Tuning a nanobody against a PadR family regulator

An aspartate stood out at this site, set in a helix near the target's C-terminus among alanines, a leucine and a phenylalanine. The target was a PadR family transcriptional regulator from Methylobacteriaceae, possibly just one domain of it, and the binder was a nanobody. All structures and binding outcomes here were computed predictions, never measurements.

Target sequence: MADGLFRFIYAPSMGKLKPVYLYRLRLLYAAPRYYAPQSINHYLEKRGLIRRTGRALPARRHEEYEITEAGRSAFDAALAAPD

Starting nanobody: EVQLQASGGGFVQPGGSLRLSCAASGADLDYYTGGWFRQAPGKEREFVSAIVGYGSDRHYYADSVKGRFTISRDNSKNTVYLQMNSLRAEDTATYYCAWRDIRSPSGGYTYWGQGTQVTVSS

Modelled complex:
Amino acid sequence: MADGLFRFIYAPSMGKLKPVYLYRLRLLYAAPRYYAPQSINHYLEKRGLIRRTGRALPARRHEEYEITEAGRSAFDAALAAPD
Amino acid sequence: EVQLQASGGGFVQPGGSLRLSCAASGADLDYYTGGWFRQAPGKEREFVSAIVGYGSDRHYYADSVKGRFTISRDNSKNTVYLQMNSLRAEDTATYYCAWRDIRSPSGGYTYWGQGTQVTVSS
Repeated sequence: MADGLFRFIYAPSMGKLKPVYLYRLRLLYAAPRYYAPQSINHYLEKRGLIRRTGRALPARRHEEYEITEAGRSAFDAALAAPD
Repeated sequence: EVQLQASGGGFVQPGGSLRLSCAASGADLDYYTGGWFRQAPGKEREFVSAIVGYGSDRHYYADSVKGRFTISRDNSKNTVYLQMNSLRAEDTATYYCAWRDIRSPSGGYTYWGQGTQVTVSS
């Protein structure tokens, strides 16, 4: 079995990403966005689905995030999957 | 109202080819994932293939059809196609197309066409 397929079967993304994560990915699919620190972005970043661009809003401690190719692939796979 | 019309089914010998079409009215294909499903008598409906919209054009296939079936779309005709080559008896089923709104990512396939019969026999 390919490692990628096994990893997806093992990880929550192989079952389904919960709606809150899918909606965040949809937003970042459209454009990079600034966020204060928050668990939704931490979760997605740890999985490599989004990343920080290096841009920030200094006064507000906001950092800009963008979707990765892995994030696009995970979103698209979720939208292709049968229910 | 979104309506899907699947066509292109028929009778074919093993090893033959068919091309299914799924034309939509009332919707813009760019905002939908187009999917193909099939159901043989006495079996559960199974996923066959999907193509994601919105600039992605990623394709997905069930393992049983990889290398033999090709999904595609033509946005100008608002149509999704399934080219089926090297057909086998086990591909005999009613084939259904379905569309899923990518703007509501927690939803499922909500628009379904009537089936088109594919029969592969000697």

Numbering runs sequentially along each chain, without an antibody scheme. Every substitution was in the nanobody, and every contact partner named belongs to the target. Each step was built on, and compared with, the best design so far.

Step 1. Tyr54Leu in CDR2 came with Tyr109Asp in CDR3. Tyr54 had grazed the target's Tyr29 and Ala30, while Tyr109 lay against Ala80 and hydrogen-bonded to its backbone. For predicted binding, the pair was detrimental and was dropped. No reliable pose emerged; a short, charged aspartate probably could not replace the ring over Ala80.

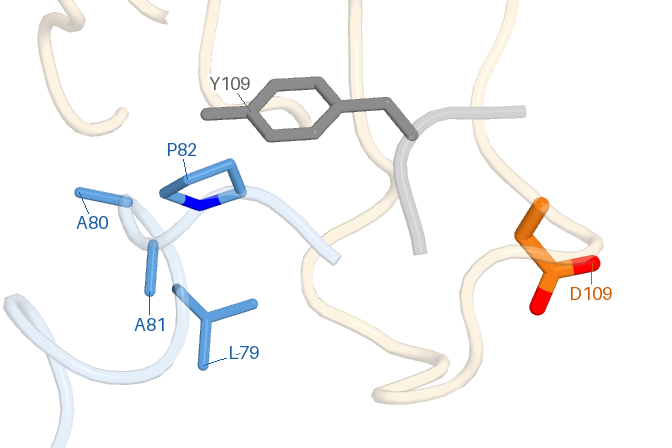
Tyr109Asp overlaid on the earlier pose near Ala80, with the old side chain gray, the new one orange and target residues blue. In every panel, a dashed line is a polar contact in that particular model; the text counts only contacts that most of the models share.

Step 2. Ile102Tyr, Pro105Ala and Tyr109His all changed CDR3. Ile102 had touched the target's Leu79, Pro105 had nestled among Leu22, Tyr23, Phe75 and Leu79, and Tyr109 had covered Ala80. With these introduced, the model gave looser binding, so they were discarded. The pose was uncertain, perhaps because alanine filled less of that hydrophobic patch.

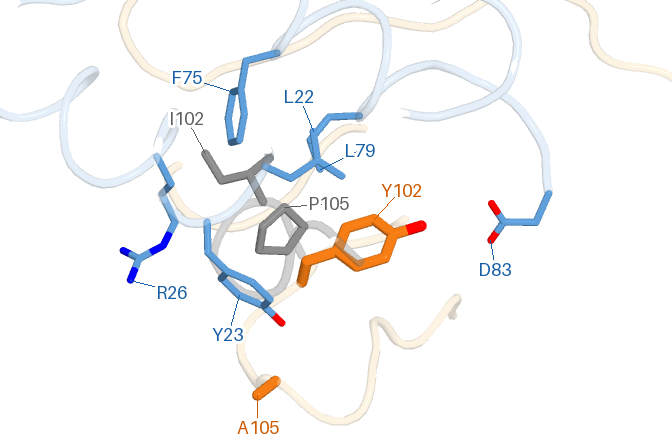
Ile102Tyr and Pro105Ala overlaid on the earlier pose near target Tyr23, Phe75 and Leu79.

Step 3. Ile102Tyr was paired with Pro105Gly, altering the same contacts around the target's Leu79. This variant was predicted to bind less tightly than the starting design, which stayed. It had no dependable pose. Glycine gives up proline's nonpolar ring and its rigidity, though the shared Tyr102 could equally have been responsible.

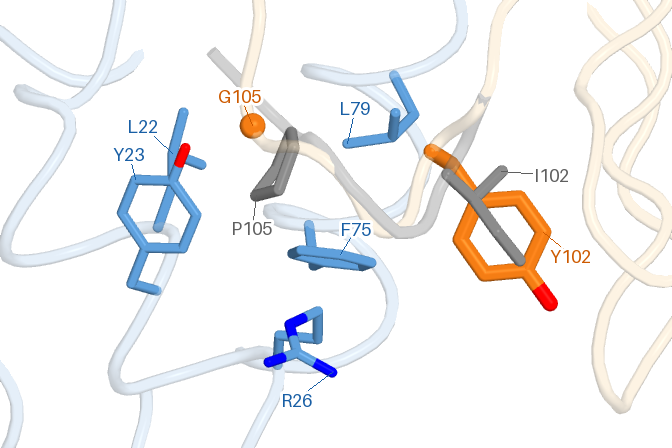
Pro105Gly and Ile102Tyr overlaid on the earlier pose near target Leu22, Tyr23 and Leu79.

Step 4. Val52Trp, Tyr54Asp and Tyr109Glu replaced residues that rested on the target's Asp76, brushed Tyr29 and Ala30, and covered Ala80, respectively. As far as modelled binding went, the set was detrimental and was left behind. The placement was unresolved. Tryptophan may have crowded the helix, and added acids may have been repelled by Asp76 and Asp83.

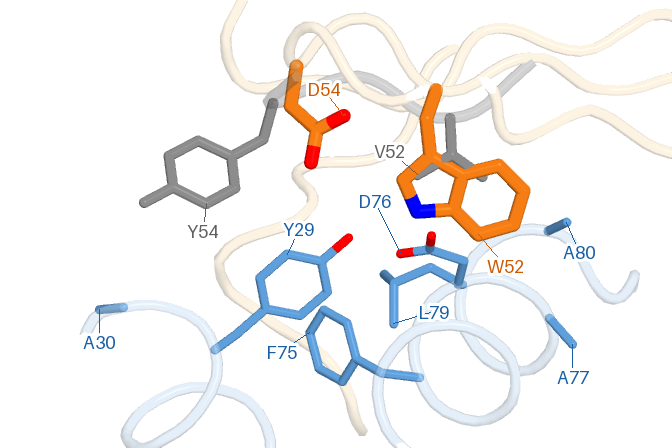
Val52Trp and Tyr54Asp overlaid on the earlier pose near target Tyr29 and Asp76.

Step 5. Leu29Phe changed a CDR1 residue with no lasting target contact, and Ile102Thr changed one that leaned on Leu79. Introducing both gave much tighter predicted binding, and they were carried forward. Thr102 packed against the target's Phe75 and made a backbone hydrogen bond to Arg26. Nanobody Tyr54 also gained packing and a hydrogen bond at Asp76, while Ser56 lost its bond there. The smaller threonine plausibly let CDR3 settle closer, although Phe29, still out of contact, could have helped indirectly.

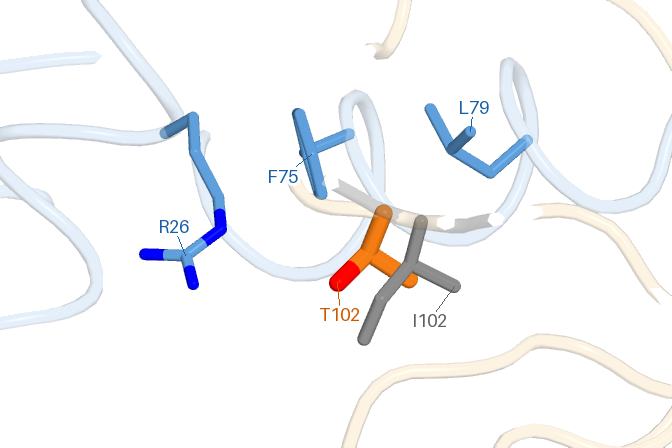
Ile102Thr beside target Arg26, Phe75 and Leu79.

Step 6. Arg100Val came with Gly108Thr. Arg100 had packed on the target's Leu79, hydrogen-bonded to the backbone of Ala78, Leu79 and Ala81, and formed a salt bridge with Asp83; Gly108 only skimmed Asp83. The variant was expected to bind far less tightly and was rejected. No convincing pose remained. Arginine suits the exposed carbonyls at a helix's C-terminal end, and valine's side chain cannot bond to them.

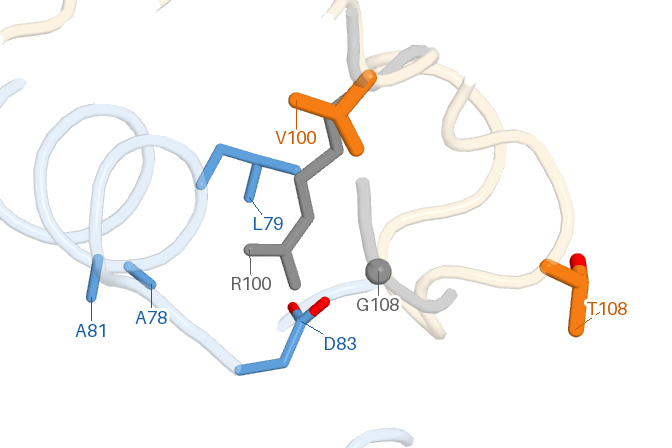
Arg100Val and Gly108Thr overlaid on the earlier pose near target Leu79 and Asp83.

Step 7. Gly55Arg altered a position without stable contacts, and Thr102Ile restored isoleucine where threonine had met the target's Arg26 and Phe75. For computed binding, this was strongly detrimental, and neither was kept. The pose became uncertain. That fitted a preference for threonine at 102, but the arginine's effect could not be separated.

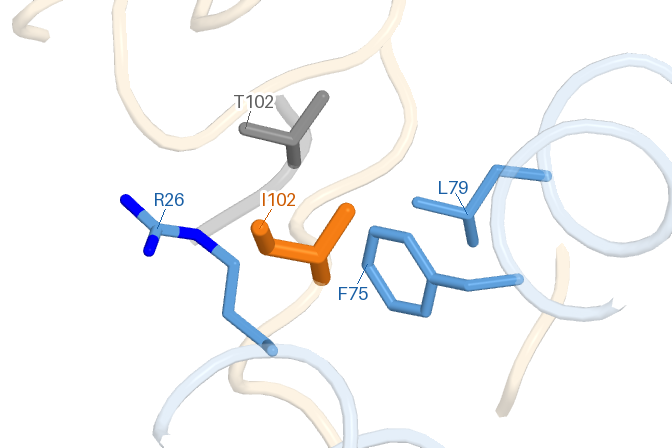
Thr102Ile beside target Arg26, Phe75 and Leu79.

Step 8. Thr33Val, Tyr54Thr and Arg100Tyr came together. Thr33 had touched the target's Ala80, Tyr54 had met Tyr29 and Asp76, and Arg100 had held the helix end. With all three, the model showed much looser binding, so they were abandoned. There was no trustworthy pose, and losing either the arginine's bonds or the ring at 54 could have explained it.

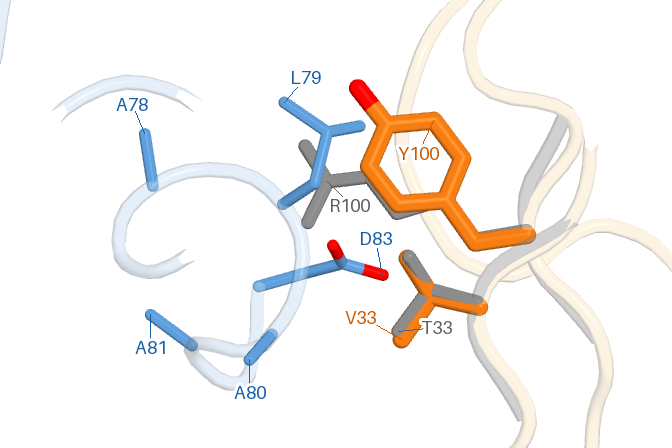
Arg100Tyr and Thr33Val overlaid on the earlier pose near target Leu79, Ala80 and Asp83.

Step 9. Thr33Val was combined with Tyr54Phe, again changing the contact with the target's Ala80 and those with Tyr29 and Asp76. This variant was predicted to bind more tightly and became the best design so far. Val33 packed on Leu79, and Phe54 on Arg26, Tyr29 and Ala30. Nanobody Ser56 regained its hydrogen bond to Asp76 and added a backbone bond to Tyr29. Both substitutions traded away a hydroxyl, probably suiting these largely nonpolar contacts.

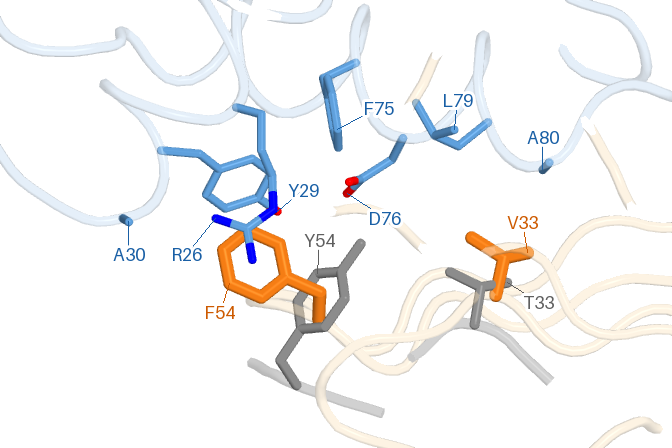
Tyr54Phe and Thr33Val beside target Arg26, Tyr29, Ala30 and Leu79.

Step 10. Tyr31Phe changed a residue that just reached the target's Arg26, and Pro105Lys changed the one seated among Leu22, Tyr23, Phe75 and Leu79. In predicted binding terms, the pair was highly detrimental and was dropped. No clear pose formed, most likely because a charged lysine sat badly in that greasy patch.

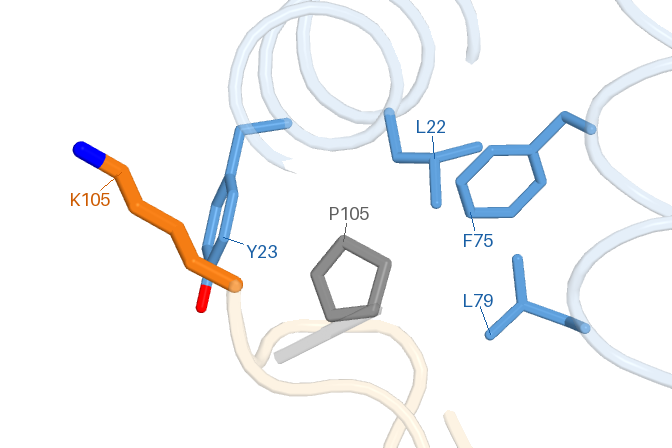
Pro105Lys overlaid on the earlier pose near target Leu22, Tyr23, Phe75 and Leu79.

Step 11. Thr102Tyr came with Ser106Tyr. Thr102 had hydrogen-bonded to the target's Arg26 and touched Phe75, while Ser106 had contacted Pro19 and Tyr23, hydrogen-bonding to the latter. Introducing the tyrosines gave far looser computed binding, and both were discarded. The pose was unreliable, perhaps because this closely fitted loop lacked room for large rings.

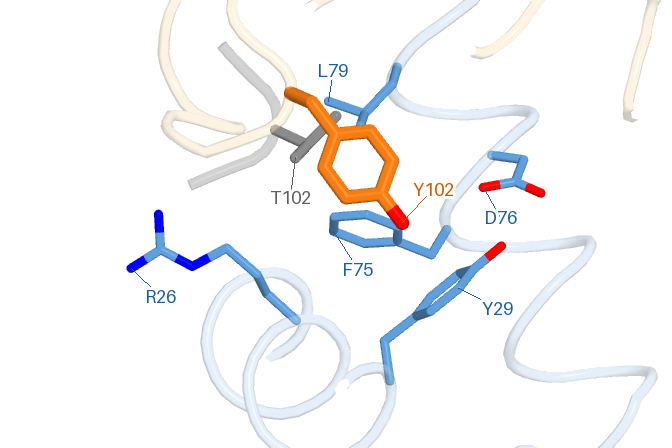
Thr102Tyr beside target Arg26, Phe75 and Leu79.

Step 12. Arg58Asn joined Pro105Ile. Arg58 had formed salt bridges with the target's Glu69 and Asp76 and lain against Ser73; Pro105 had occupied the hydrophobic patch. The variant was expected to bind much less tightly and was not kept. It found no credible pose. Asparagine lacks arginine's charge and reach, and isoleucine, though nonpolar, may not have preserved the loop's shape.

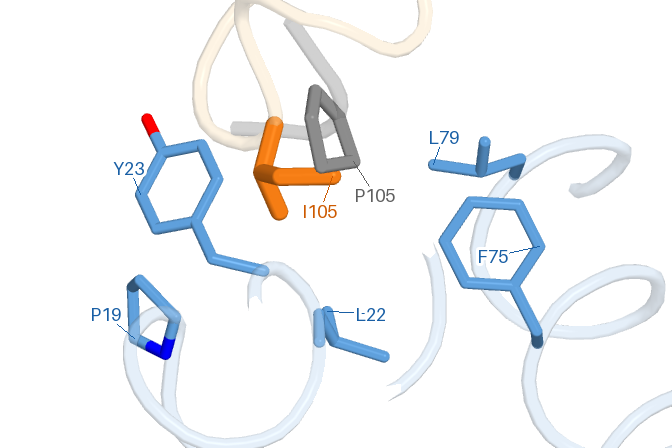
Pro105Ile beside target Leu22, Tyr23, Phe75 and Leu79.

Step 13. Tyr31Asn and Arg58Phe altered the faint contact with the target's Arg26 and the salt bridges to Glu69 and Asp76. As far as predicted binding went, they were very detrimental and were set aside. The placement was doubtful, plausibly because phenylalanine left both acids without their positive partner.

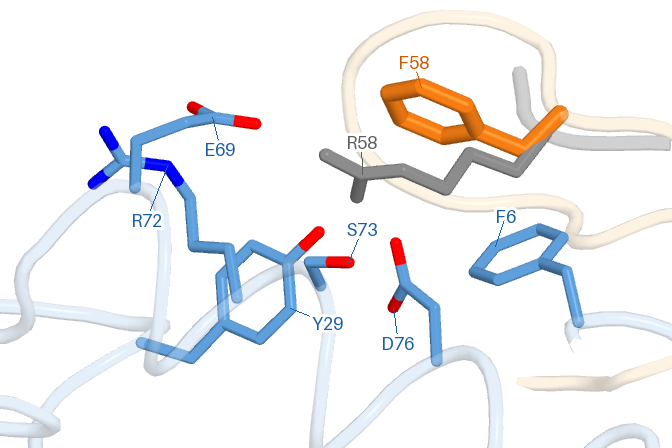
Arg58Phe overlaid on the earlier pose near target Glu69, Ser73 and Asp76.

Step 14. Gly55Lys came with Gly107Asn. Gly55 had grazed the target's Tyr29, and Gly107 had no persistent contact. With both introduced, modelled binding was tighter, and they were retained. Lys55 lay along Tyr29 and hydrogen-bonded to the backbone of Tyr29 and Ala30, while nanobody Ser56 lost its backbone bond to Tyr29. Asn107 stayed clear of the target, making lysine the likelier contributor. Since arginine at 55 had been confounded with Thr102Ile, the two basic residues could not be compared.

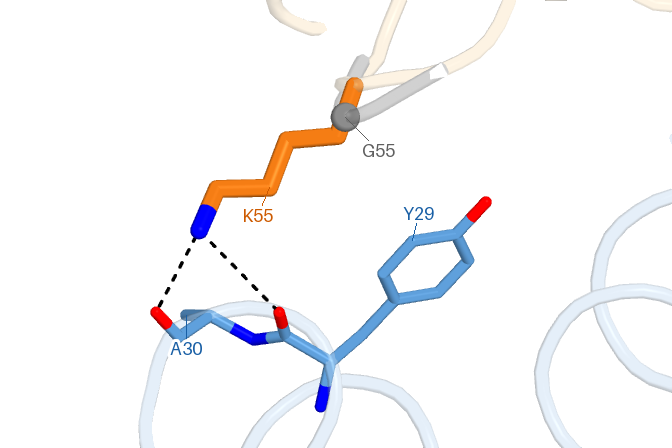
Gly55Lys beside target Tyr29 and Ala30.

Step 15. Asp30Glu, Phe54Tyr and Ser106Gly were made together. Nanobody Asp30 had no regular contact, Phe54 lay on the target's Arg26, Tyr29 and Ala30, and Ser106 touched Pro19 and hydrogen-bonded to Tyr23. This variant was predicted to bind more tightly and became the best design so far. Tyr54 still packed on Arg26 and Tyr29 and now hydrogen-bonded to Arg26, which may have helped. Glu30 made no steady contact and Gly106 only brushed Pro19 and Tyr23, so the serine's bond appeared dispensable.

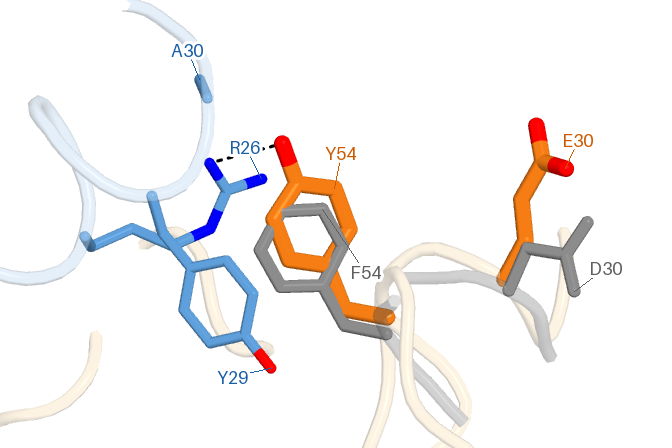
Phe54Tyr and Asp30Glu, shown with target Arg26, Tyr29 and Ala30.

Step 16. Tyr54His, Pro105Gln and Tyr109Trp changed the contacts with the target's Arg26 and Tyr29, the hydrophobic patch, and Ala80 and Asp83, respectively. For computed binding, the trio was severely detrimental and was rejected. No firm pose emerged. Polar glutamine in the patch was one suspect, but either ring swap could have contributed.

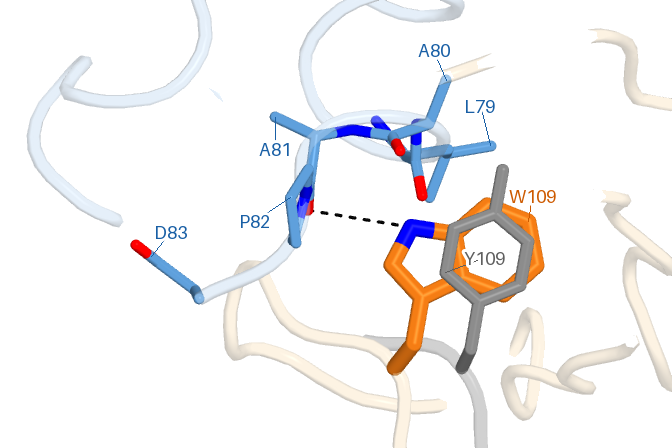
Tyr109Trp beside target Ala80, Pro82 and Asp83.

Step 17. Tyr31Ile, Arg100Glu and Gly106Asp came together. Tyr31 had skimmed the target's Arg26, Arg100 had bonded to the backbone of Ala78 and Leu79, and Gly106 had brushed Pro19 and Tyr23. Introducing them gave much looser predicted binding, so none was kept. The pose was unresolved; glutamate probably opposed the carbonyls that arginine had satisfied.

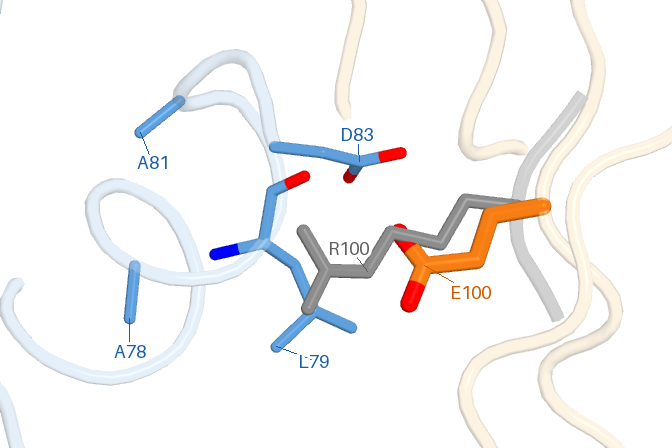
Arg100Glu overlaid on the earlier pose near target Ala78, Leu79 and Asp83.

The best design overall came from step 15, with a confidently modelled interface and much better predicted binding than the start. It carried Leu29Phe, Asp30Glu, Thr33Val, Gly55Lys, Ile102Thr, Ser106Gly and Gly107Asn, with position 54 back at tyrosine.

Final nanobody: EVQLQASGGGFVQPGGSLRLSCAASGADFEYYVGGWFRQAPGKEREFVSAIVGYKSDRHYYADSVKGRFTISRDNSKNTVYLQMNSLRAEDTATYYCAWRDTRSPGNGYTYWGQGTQVTVSS

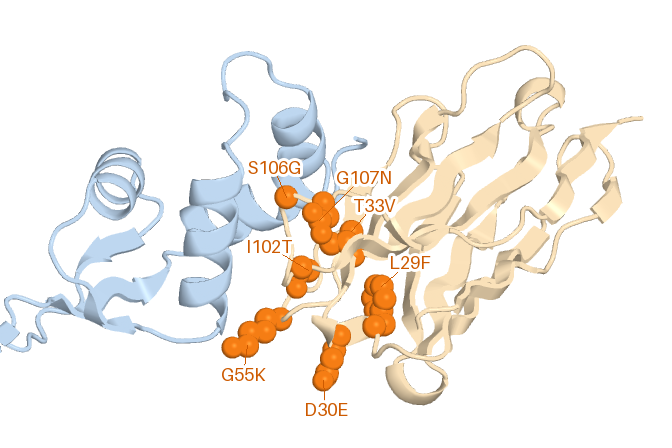
The final complex, with the target pale blue, the nanobody pale orange and side chains differing from the start as orange spheres.

No substitution was tested alone, so the lessons were inferences. The predictions favored arginine at nanobody position 58 for the target's Glu69 and Asp76, and at 100 for the helix-end backbone. They favored Pro105 in the patch formed by Leu22, Tyr23, Phe75 and Leu79, a small polar Thr102 by Arg26, and a nonpolar Val33 on Leu79. Around the target's Tyr29, they favored tyrosine or phenylalanine at 54 and lysine at 55. Nanobody Tyr109 and the untested framework residue Tyr60 covered Ala80, while Phe37 and Phe47, also untested, packed on Pro82. Every variant that replaced Arg58, Arg100, Pro105 or Tyr109 was predicted to be worse, so the models argued against disturbing those, against bulky rings at 52, 102 or 106, and against new acids near the target's acidic C-terminal stretch.